# Designing a minibinder against a DUF1330 protein

A methionine, with a flexible, oily side chain, sits on a helix of the target, a DUF1330 domain-containing protein from Alphaproteobacteria. Charged residues, strands and a glycine-rich loop lie nearby. The binder is a helical protein of 86 residues. Every structure and binding outcome here is a computer prediction, not a measurement.

Target sequence: MVMRISGFAGVVCAGLLSAACASVGDTAPVAASPAAETAPAYMLVLGQIHDRDAFMAGYASKLAPLYEKYGGTYLAVTGGPSVEILEGDYSAASVVIGKWKNMEAARAFWNSPEYAPLKAARIDNQWGDFDVILVQGLPEPD

Starting binder: SGYALYKMMRSKKMRELLRELRDNPDDEEIKRRILEYVRERKEKGDGDEEYDDDDEEAQDEAMYYYFMIPSRFPELFRQMLEILDQ

Each step mutates the current lead, initially the starting binder, and is compared with it. Mutations carry forward only where stated. Residues belong to the binder unless identified as the target's.

## Step 1: G2->L/F67->W

Problem: Is G2->L/F67->W predicted to be harmful or helpful?

Solution: Harmful, apparently. G2, on helix 1, only grazes target S61, while F67, on helix 4, rests against target A60, Y74 and V77. The variant cannot be placed confidently on the target. Tryptophan may be too bulky for that hydrophobic patch, though the leucine could also contribute.

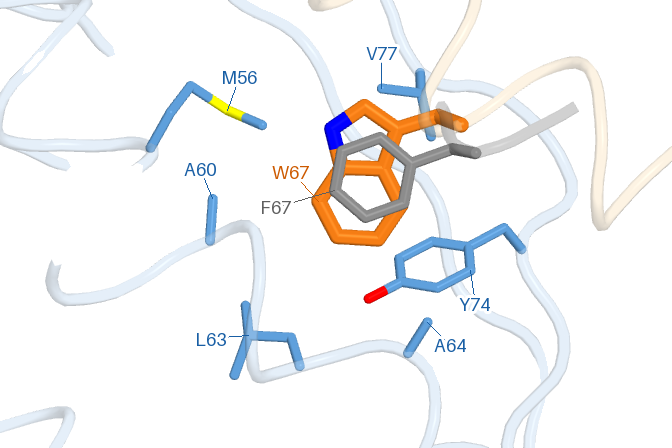
F67->W near target A60, Y74 and V77, with the old side chain gray, the new one orange and target residues blue. The close-ups each come from a single predicted structure, whose polar contacts are dashed; the discussion ignores those that don't recur across predictions.

## Step 2: K13->E/Q59->D

Problem: In the model, does K13->E/Q59->D tighten or loosen the complex?

Solution: Neither; the modelled complex holds about as well. Position 13, on helix 2, makes no lasting target contact. D59, on helix 4, leans on target R52 as glutamine does, without forming a salt bridge. Y3 loses its hydrogen bond and packing with target D53, at no evident net cost.

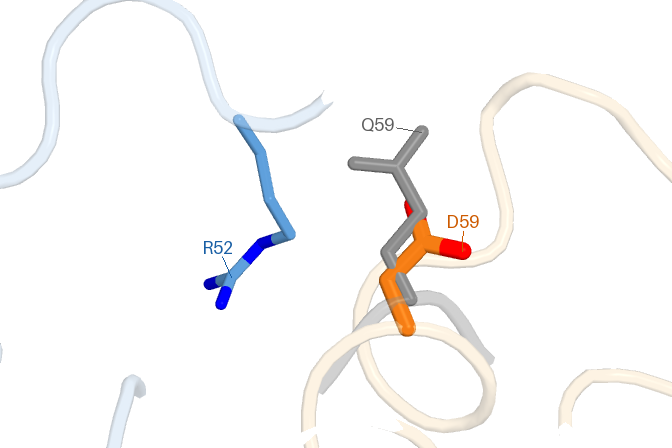
Q59->D beside target R52.

## Step 3: Y3->Q/F67->W

Problem: Up, down or flat: predicted binding after Y3->Q/F67->W?

Solution: Down. Y3, on helix 1, hydrogen-bonds to target D53 and lies against target D53, M56 and A57. Glutamine removes that ring, and no reliable pose emerges. Both variants carrying W67 fare worse, which casts suspicion on tryptophan without isolating it.

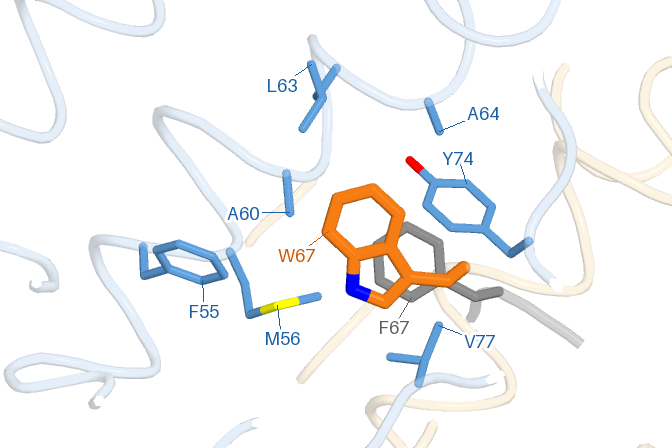
F67->W among target M56, A60, Y74 and V77.

## Step 4: D60->Y/M63->K

Problem: Should D60->Y/M63->K harm or help predicted binding?

Solution: Harm it, apparently. On helix 4, D60 hydrogen-bonds to the backbone of target G79, and M63 nestles against target I49 and M56. The variant's placement is uncertain. A large ring may crowd the loop, and lysine may bring a charge into oily surroundings.

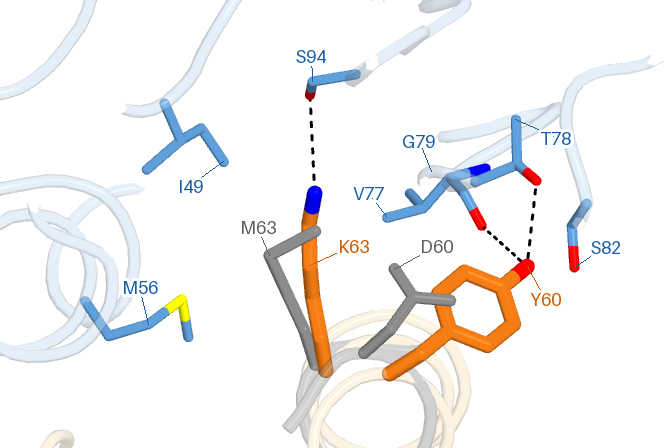
D60->Y/M63->K near target I49, M56 and G79.

## Step 5: D60->F/F67->L

Problem: Does D60->F/F67->L tighten or loosen the modelled complex?

Solution: It loosens it greatly, leaving no trustworthy pose. Phenylalanine's side chain cannot make D60's hydrogen bond to target G79, and leucine offers less surface than F67 to target A60, Y74 and V77. Either loss could be responsible.

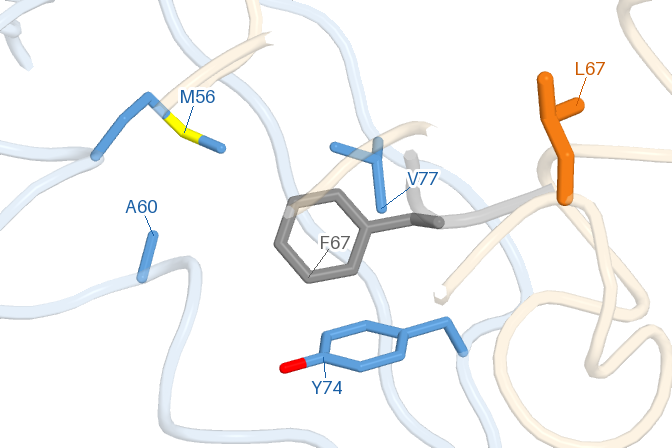
F67->L near target A60, Y74 and V77, with the variant laid onto the earlier design's pose.

## Step 6: Y6->I/D60->S

Problem: After Y6->I/D60->S, is predicted binding up, down or flat?

Solution: Far down, with no dependable placement. Isoleucine removes the helix 1 ring that covers target M56. Serine is polar but may be too short to reach the backbone of target G79. Large and small replacements of D60 have now accompanied losses, always alongside another mutation.

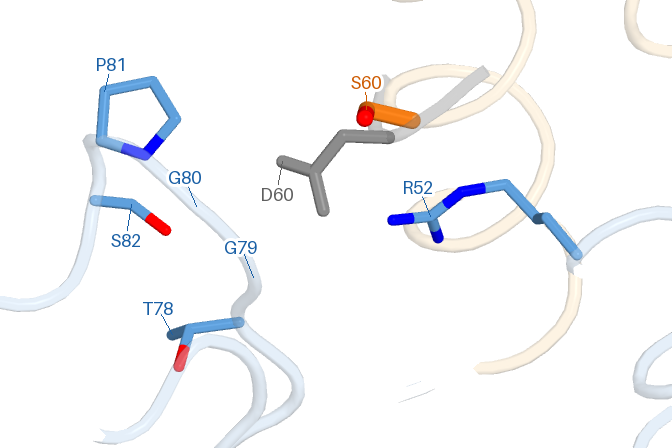
D60->S beside target T78, G79, P81 and S82.

## Step 7: M63->V/Y66->T

Problem: Is M63->V/Y66->T harmful or helpful in the prediction?

Solution: Neither, apparently. Both smaller helix 4 residues still touch target M56. However, position 63 loses target I49, and position 66 loses its packing and backbone hydrogen bond with target S61. Y64 now settles against target V77 and G79, which may compensate.

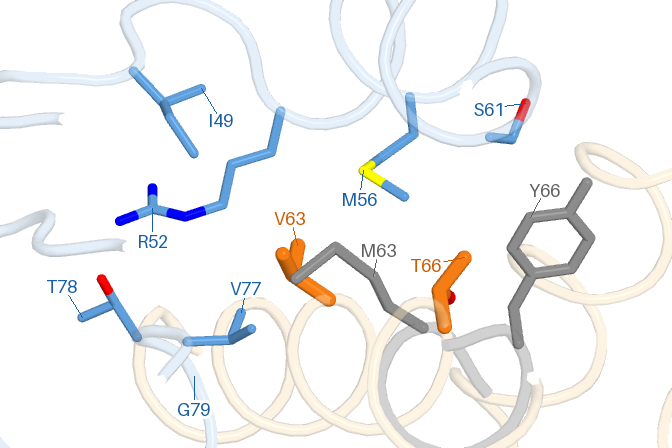
M63->V/Y66->T near target I49, M56 and S61.

## Step 8: Y6->F/Y64->F

Problem: Is the modelled complex tighter or looser with Y6->F/Y64->F?

Solution: Neither; it is essentially unchanged. Each mutation removes a hydroxyl and keeps the ring. F6 still covers target M56, and F64, on helix 4, skims target V77 as before. Neither hydroxyl seems necessary.

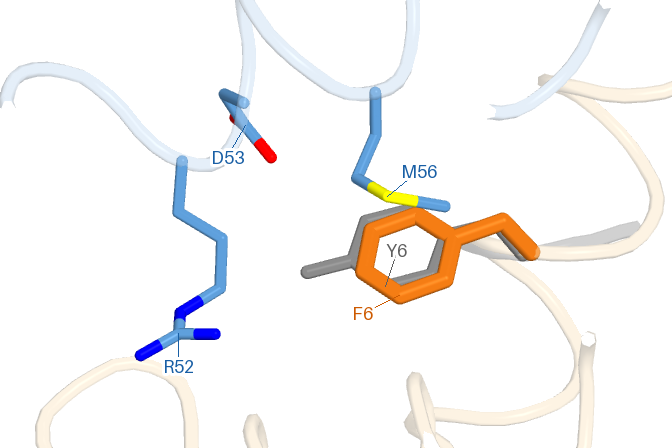
Y6->F near target R52, D53 and M56.

## Step 9: E56->M/Y66->L

Problem: Up, down or flat: expected binding after E56->M/Y66->L?

Solution: Flat. Binder position 56, on helix 4, only brushes target R52 with either side chain. L66 stays against target S61 but gives up the hydrogen bond and the contact with target M56. As in step 7, tyrosine appears replaceable here.

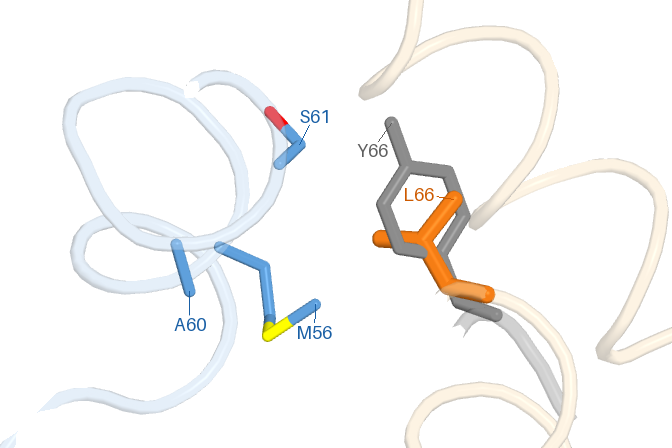
Y66->L near target M56, A60 and S61.

## Step 10: D26->G/V38->L

Problem: Is D26->G/V38->L expected to be harmful or helpful?

Solution: Neither, apparently. Position 26 lies in a loop and position 38 on helix 3, and neither engages the target before or after. The added flexibility and bulk seem tolerated.

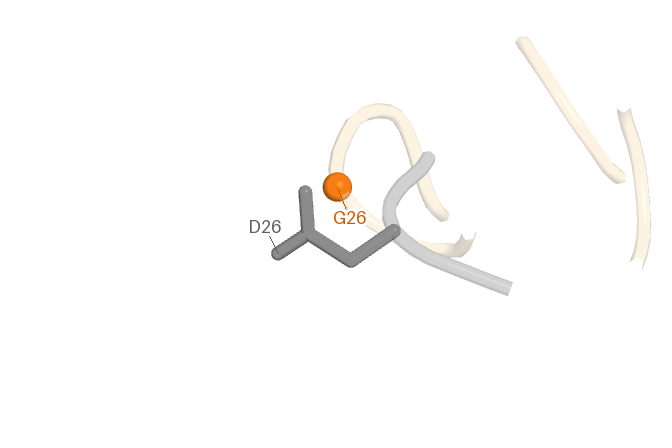
D26->G, with no target residue close enough to draw.

## Step 11: Y6->I/F67->V

Problem: In the model, does Y6->I/F67->V tighten or loosen the complex?

Solution: It loosens it, and the pose becomes uncertain. The rings against target M56 and the target's A60, Y74 and V77 patch give way to short, branched side chains. These remain hydrophobic, so reach and shape probably matter too, although branching can also destabilize a helix.

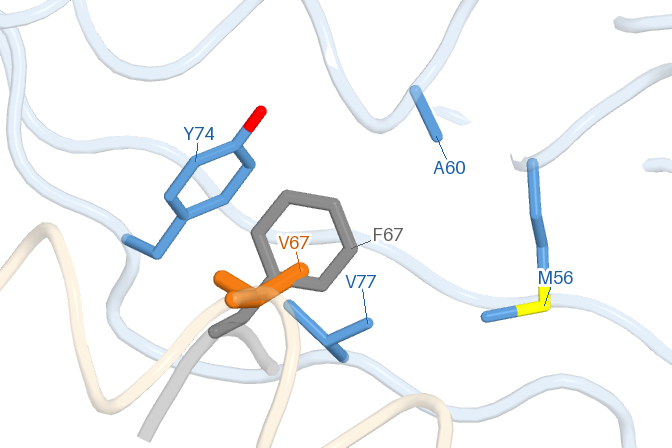
F67->V near target A60, Y74 and V77.

## Step 12: K7->R/R10->Y

Problem: Does predicted binding go up, go down or stay flat after K7->R/R10->Y?

Solution: Up. The salt bridge to target D53 moves along helix 1: R7 forms it, whereas K7 has no stable contact, and Y10 gives it up and merely grazes target R52. D60 also gains a hydrogen bond to target T78. Arginine may meet the carboxylate better from position 7, but the mutations are not separated. Both enter the current lead.

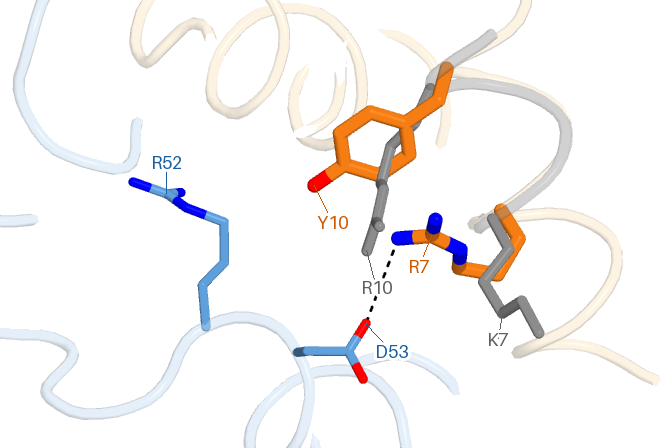
K7->R/R10->Y beside target R52 and D53.

## Step 13: I30->L/Y64->L

Problem: Is I30->L/Y64->L predicted to harm or help?

Solution: To help, apparently. Position 30, on helix 3, stays clear of the target, and position 64 remains marginal to target V77. Elsewhere, Y3 gains packing with target M56, and D60 with target T78. The mutated residues' own contacts do not explain the gain; a subtle shift of the helices might. Both mutations join the current lead.

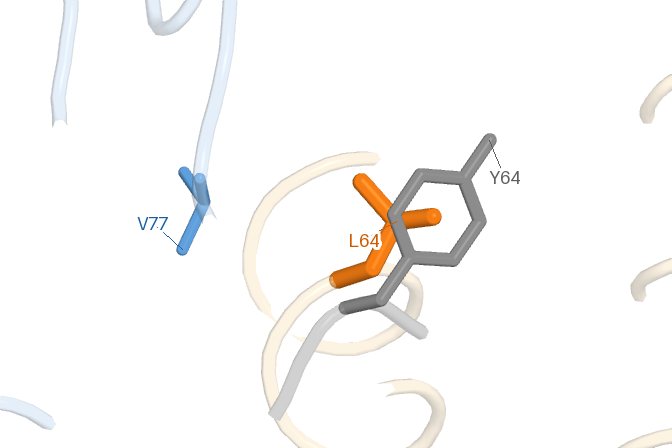
Y64->L beside target V77.

## Step 14: E56->R/Y66->M

Problem: Does E56->R/Y66->M tighten or loosen the computed complex?

Solution: It loosens it sharply. In the current lead E56 rests on target P81, a contact arginine loses. M66 still touches target M56 and S61 but drops the backbone hydrogen bond. D60 lets go of target T78, and Y3 of target M56. Since T66 and L66 are tolerated earlier without that bond, the charge reversal is the likelier cause, perhaps through repulsion from target R52.

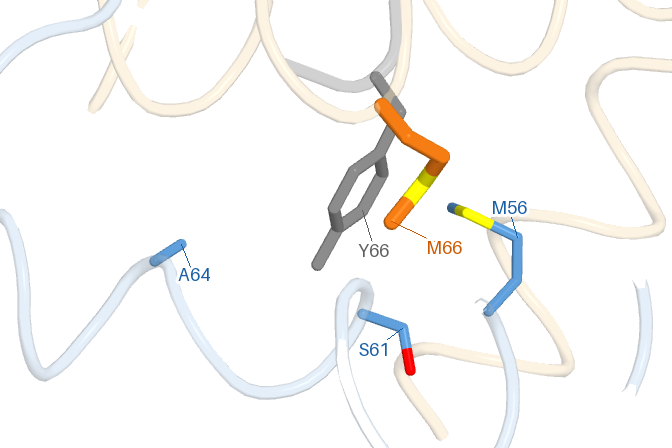
Y66->M near target M56, S61 and A64.

## Step 15: F77->L/R78->Y

Problem: Up, down or flat: modelled binding after F77->L/R78->Y?

Solution: Far down. On helix 5, F77 presses against target A64, which leucine scarcely reaches. Binder position 78 has no persistent contact either way. M63 also loses target R52, and F67 loses target M56, suggesting that helix 5 helps hold helix 4 in place.

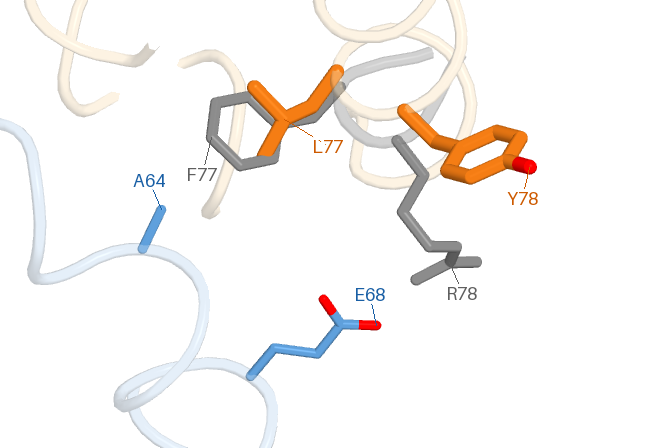
F77->L/R78->Y near target A64 and E68.

## Step 16: M63->S/Y66->D

Problem: Is M63->S/Y66->D harmful or helpful to predicted binding?

Solution: Very harmful, apparently. In the current lead M63 touches target I49, R52 and V77, and Y66 touches target M56 and S61. The variant has no convincing pose. Valine and threonine are tolerated here in step 7, so the trouble is probably lost nonpolar surface or a charge beside target M56.

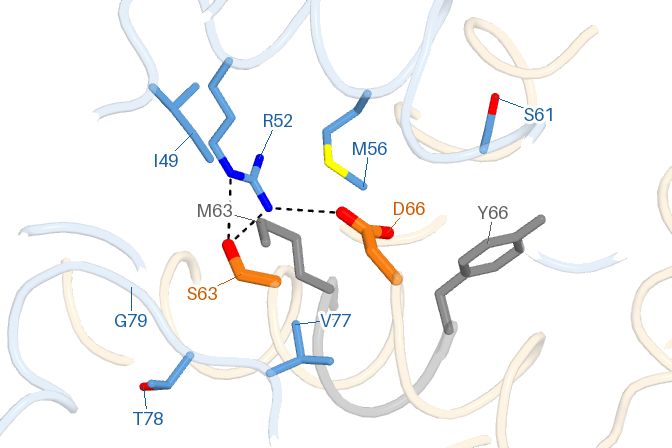
M63->S/Y66->D near target I49, M56, S61 and V77.

## Step 17: Y6->H/R7->I

Problem: In the model, is the complex tighter or looser after Y6->H/R7->I?

Solution: Much looser. H6 keeps contact with target M56 and adds a hydrogen bond to target D53, but I7 loses the salt bridge. Y3 leaves target M56, and M63 trades target R52 for target T78. The new hydrogen bond seems a poor substitute for the charge pair, though histidine's smaller, more polar ring may also cost something.

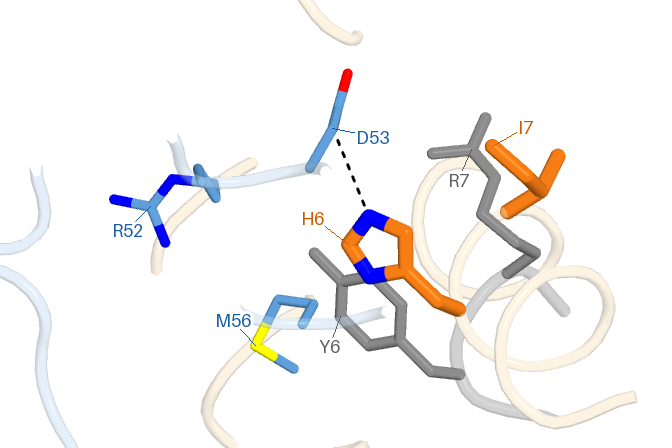
Y6->H/R7->I near target R52, D53 and M56.

## Step 18: L64->Y/P70->A

Problem: With L64->Y/P70->A, is expected binding up, down or flat?

Solution: Up. The restored Y64 again only skims target V77, and A70 has less contact with target A64 than proline has. R72 gains a hydrogen bond to target T73, while S71 loses one to the backbone of target Y74 and F77 loses target A64. Removing proline may relax helix 4, although alanine's effect is not isolated. Both mutations enter the current lead.

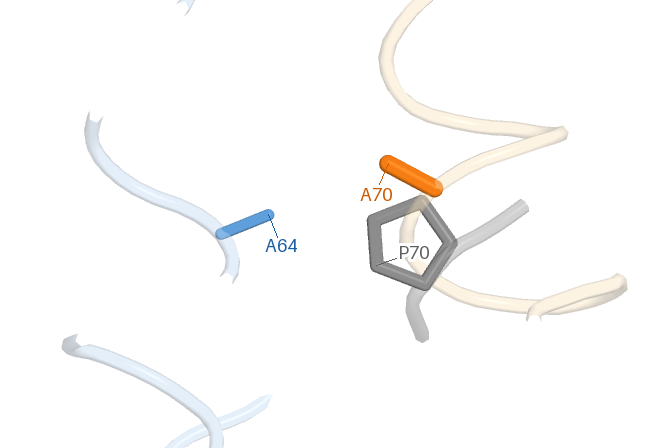
P70->A beside target A64.

## Step 19: K44->R/E75->K

Problem: Is K44->R/E75->K predicted to be harmful or helpful?

Solution: Neither, apparently. Position 44, on helix 3, and position 75, on helix 5, form no lasting target contacts before or after, which probably explains why even a charge reversal is tolerated.

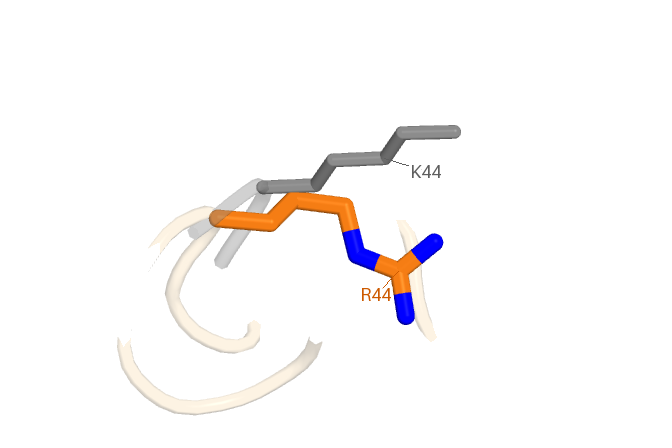
K44->R, with no target residue near enough to show.

## What the target wants

The best design comes from step 18 and differs from the start by K7->R/R10->Y/I30->L/P70->A. Its predicted binding is far better than the starting binder's, and its modelled interface is confident.

Final binder: SGYALYRMMYSKKMRELLRELRDNPDDEELKRRILEYVRERKEKGDGDEEYDDDDEEAQDEAMYYYFMIASRFPELFRQMLEILDQ

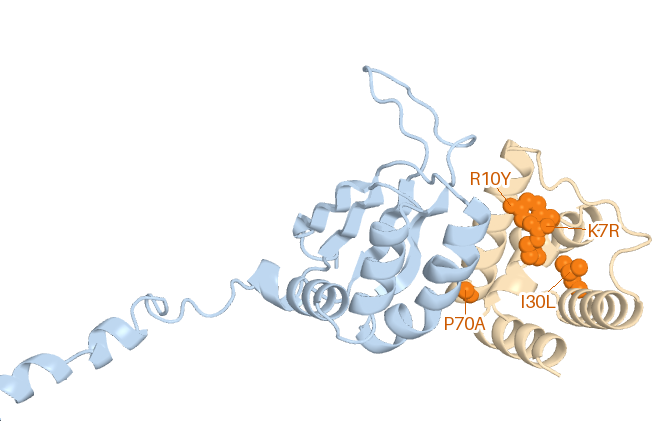
The whole final complex, with the target pale blue, the binder pale orange and side chains that differ from the start as orange spheres.

Helices 1 and 4 carry the interface. Because mutations come in pairs, each preference is an inference.

The predictions favor nonpolar cover around target M56: tyrosine or phenylalanine at position 6, methionine or valine at 63, and phenylalanine at 67, which also reaches target A60, Y74 and V77. Position 66 keeps tyrosine against target S61, though threonine and leucine are tolerated.

Around that core, they favor R7 paired with target D53, supported by Y3, and aspartate at 60, which hydrogen-bonds to target T78, G79 and S82. Q59 rests on target R52. Alanine at 70 accompanies hydrogen bonds from S71 and R72 to the target strand bearing T73 and Y74.

They disfavor variants that replace D60 or F67, put isoleucine at 6, remove R7, place a charge at 63 or 66, put arginine at binder position 56, or alter F77 and R78 together.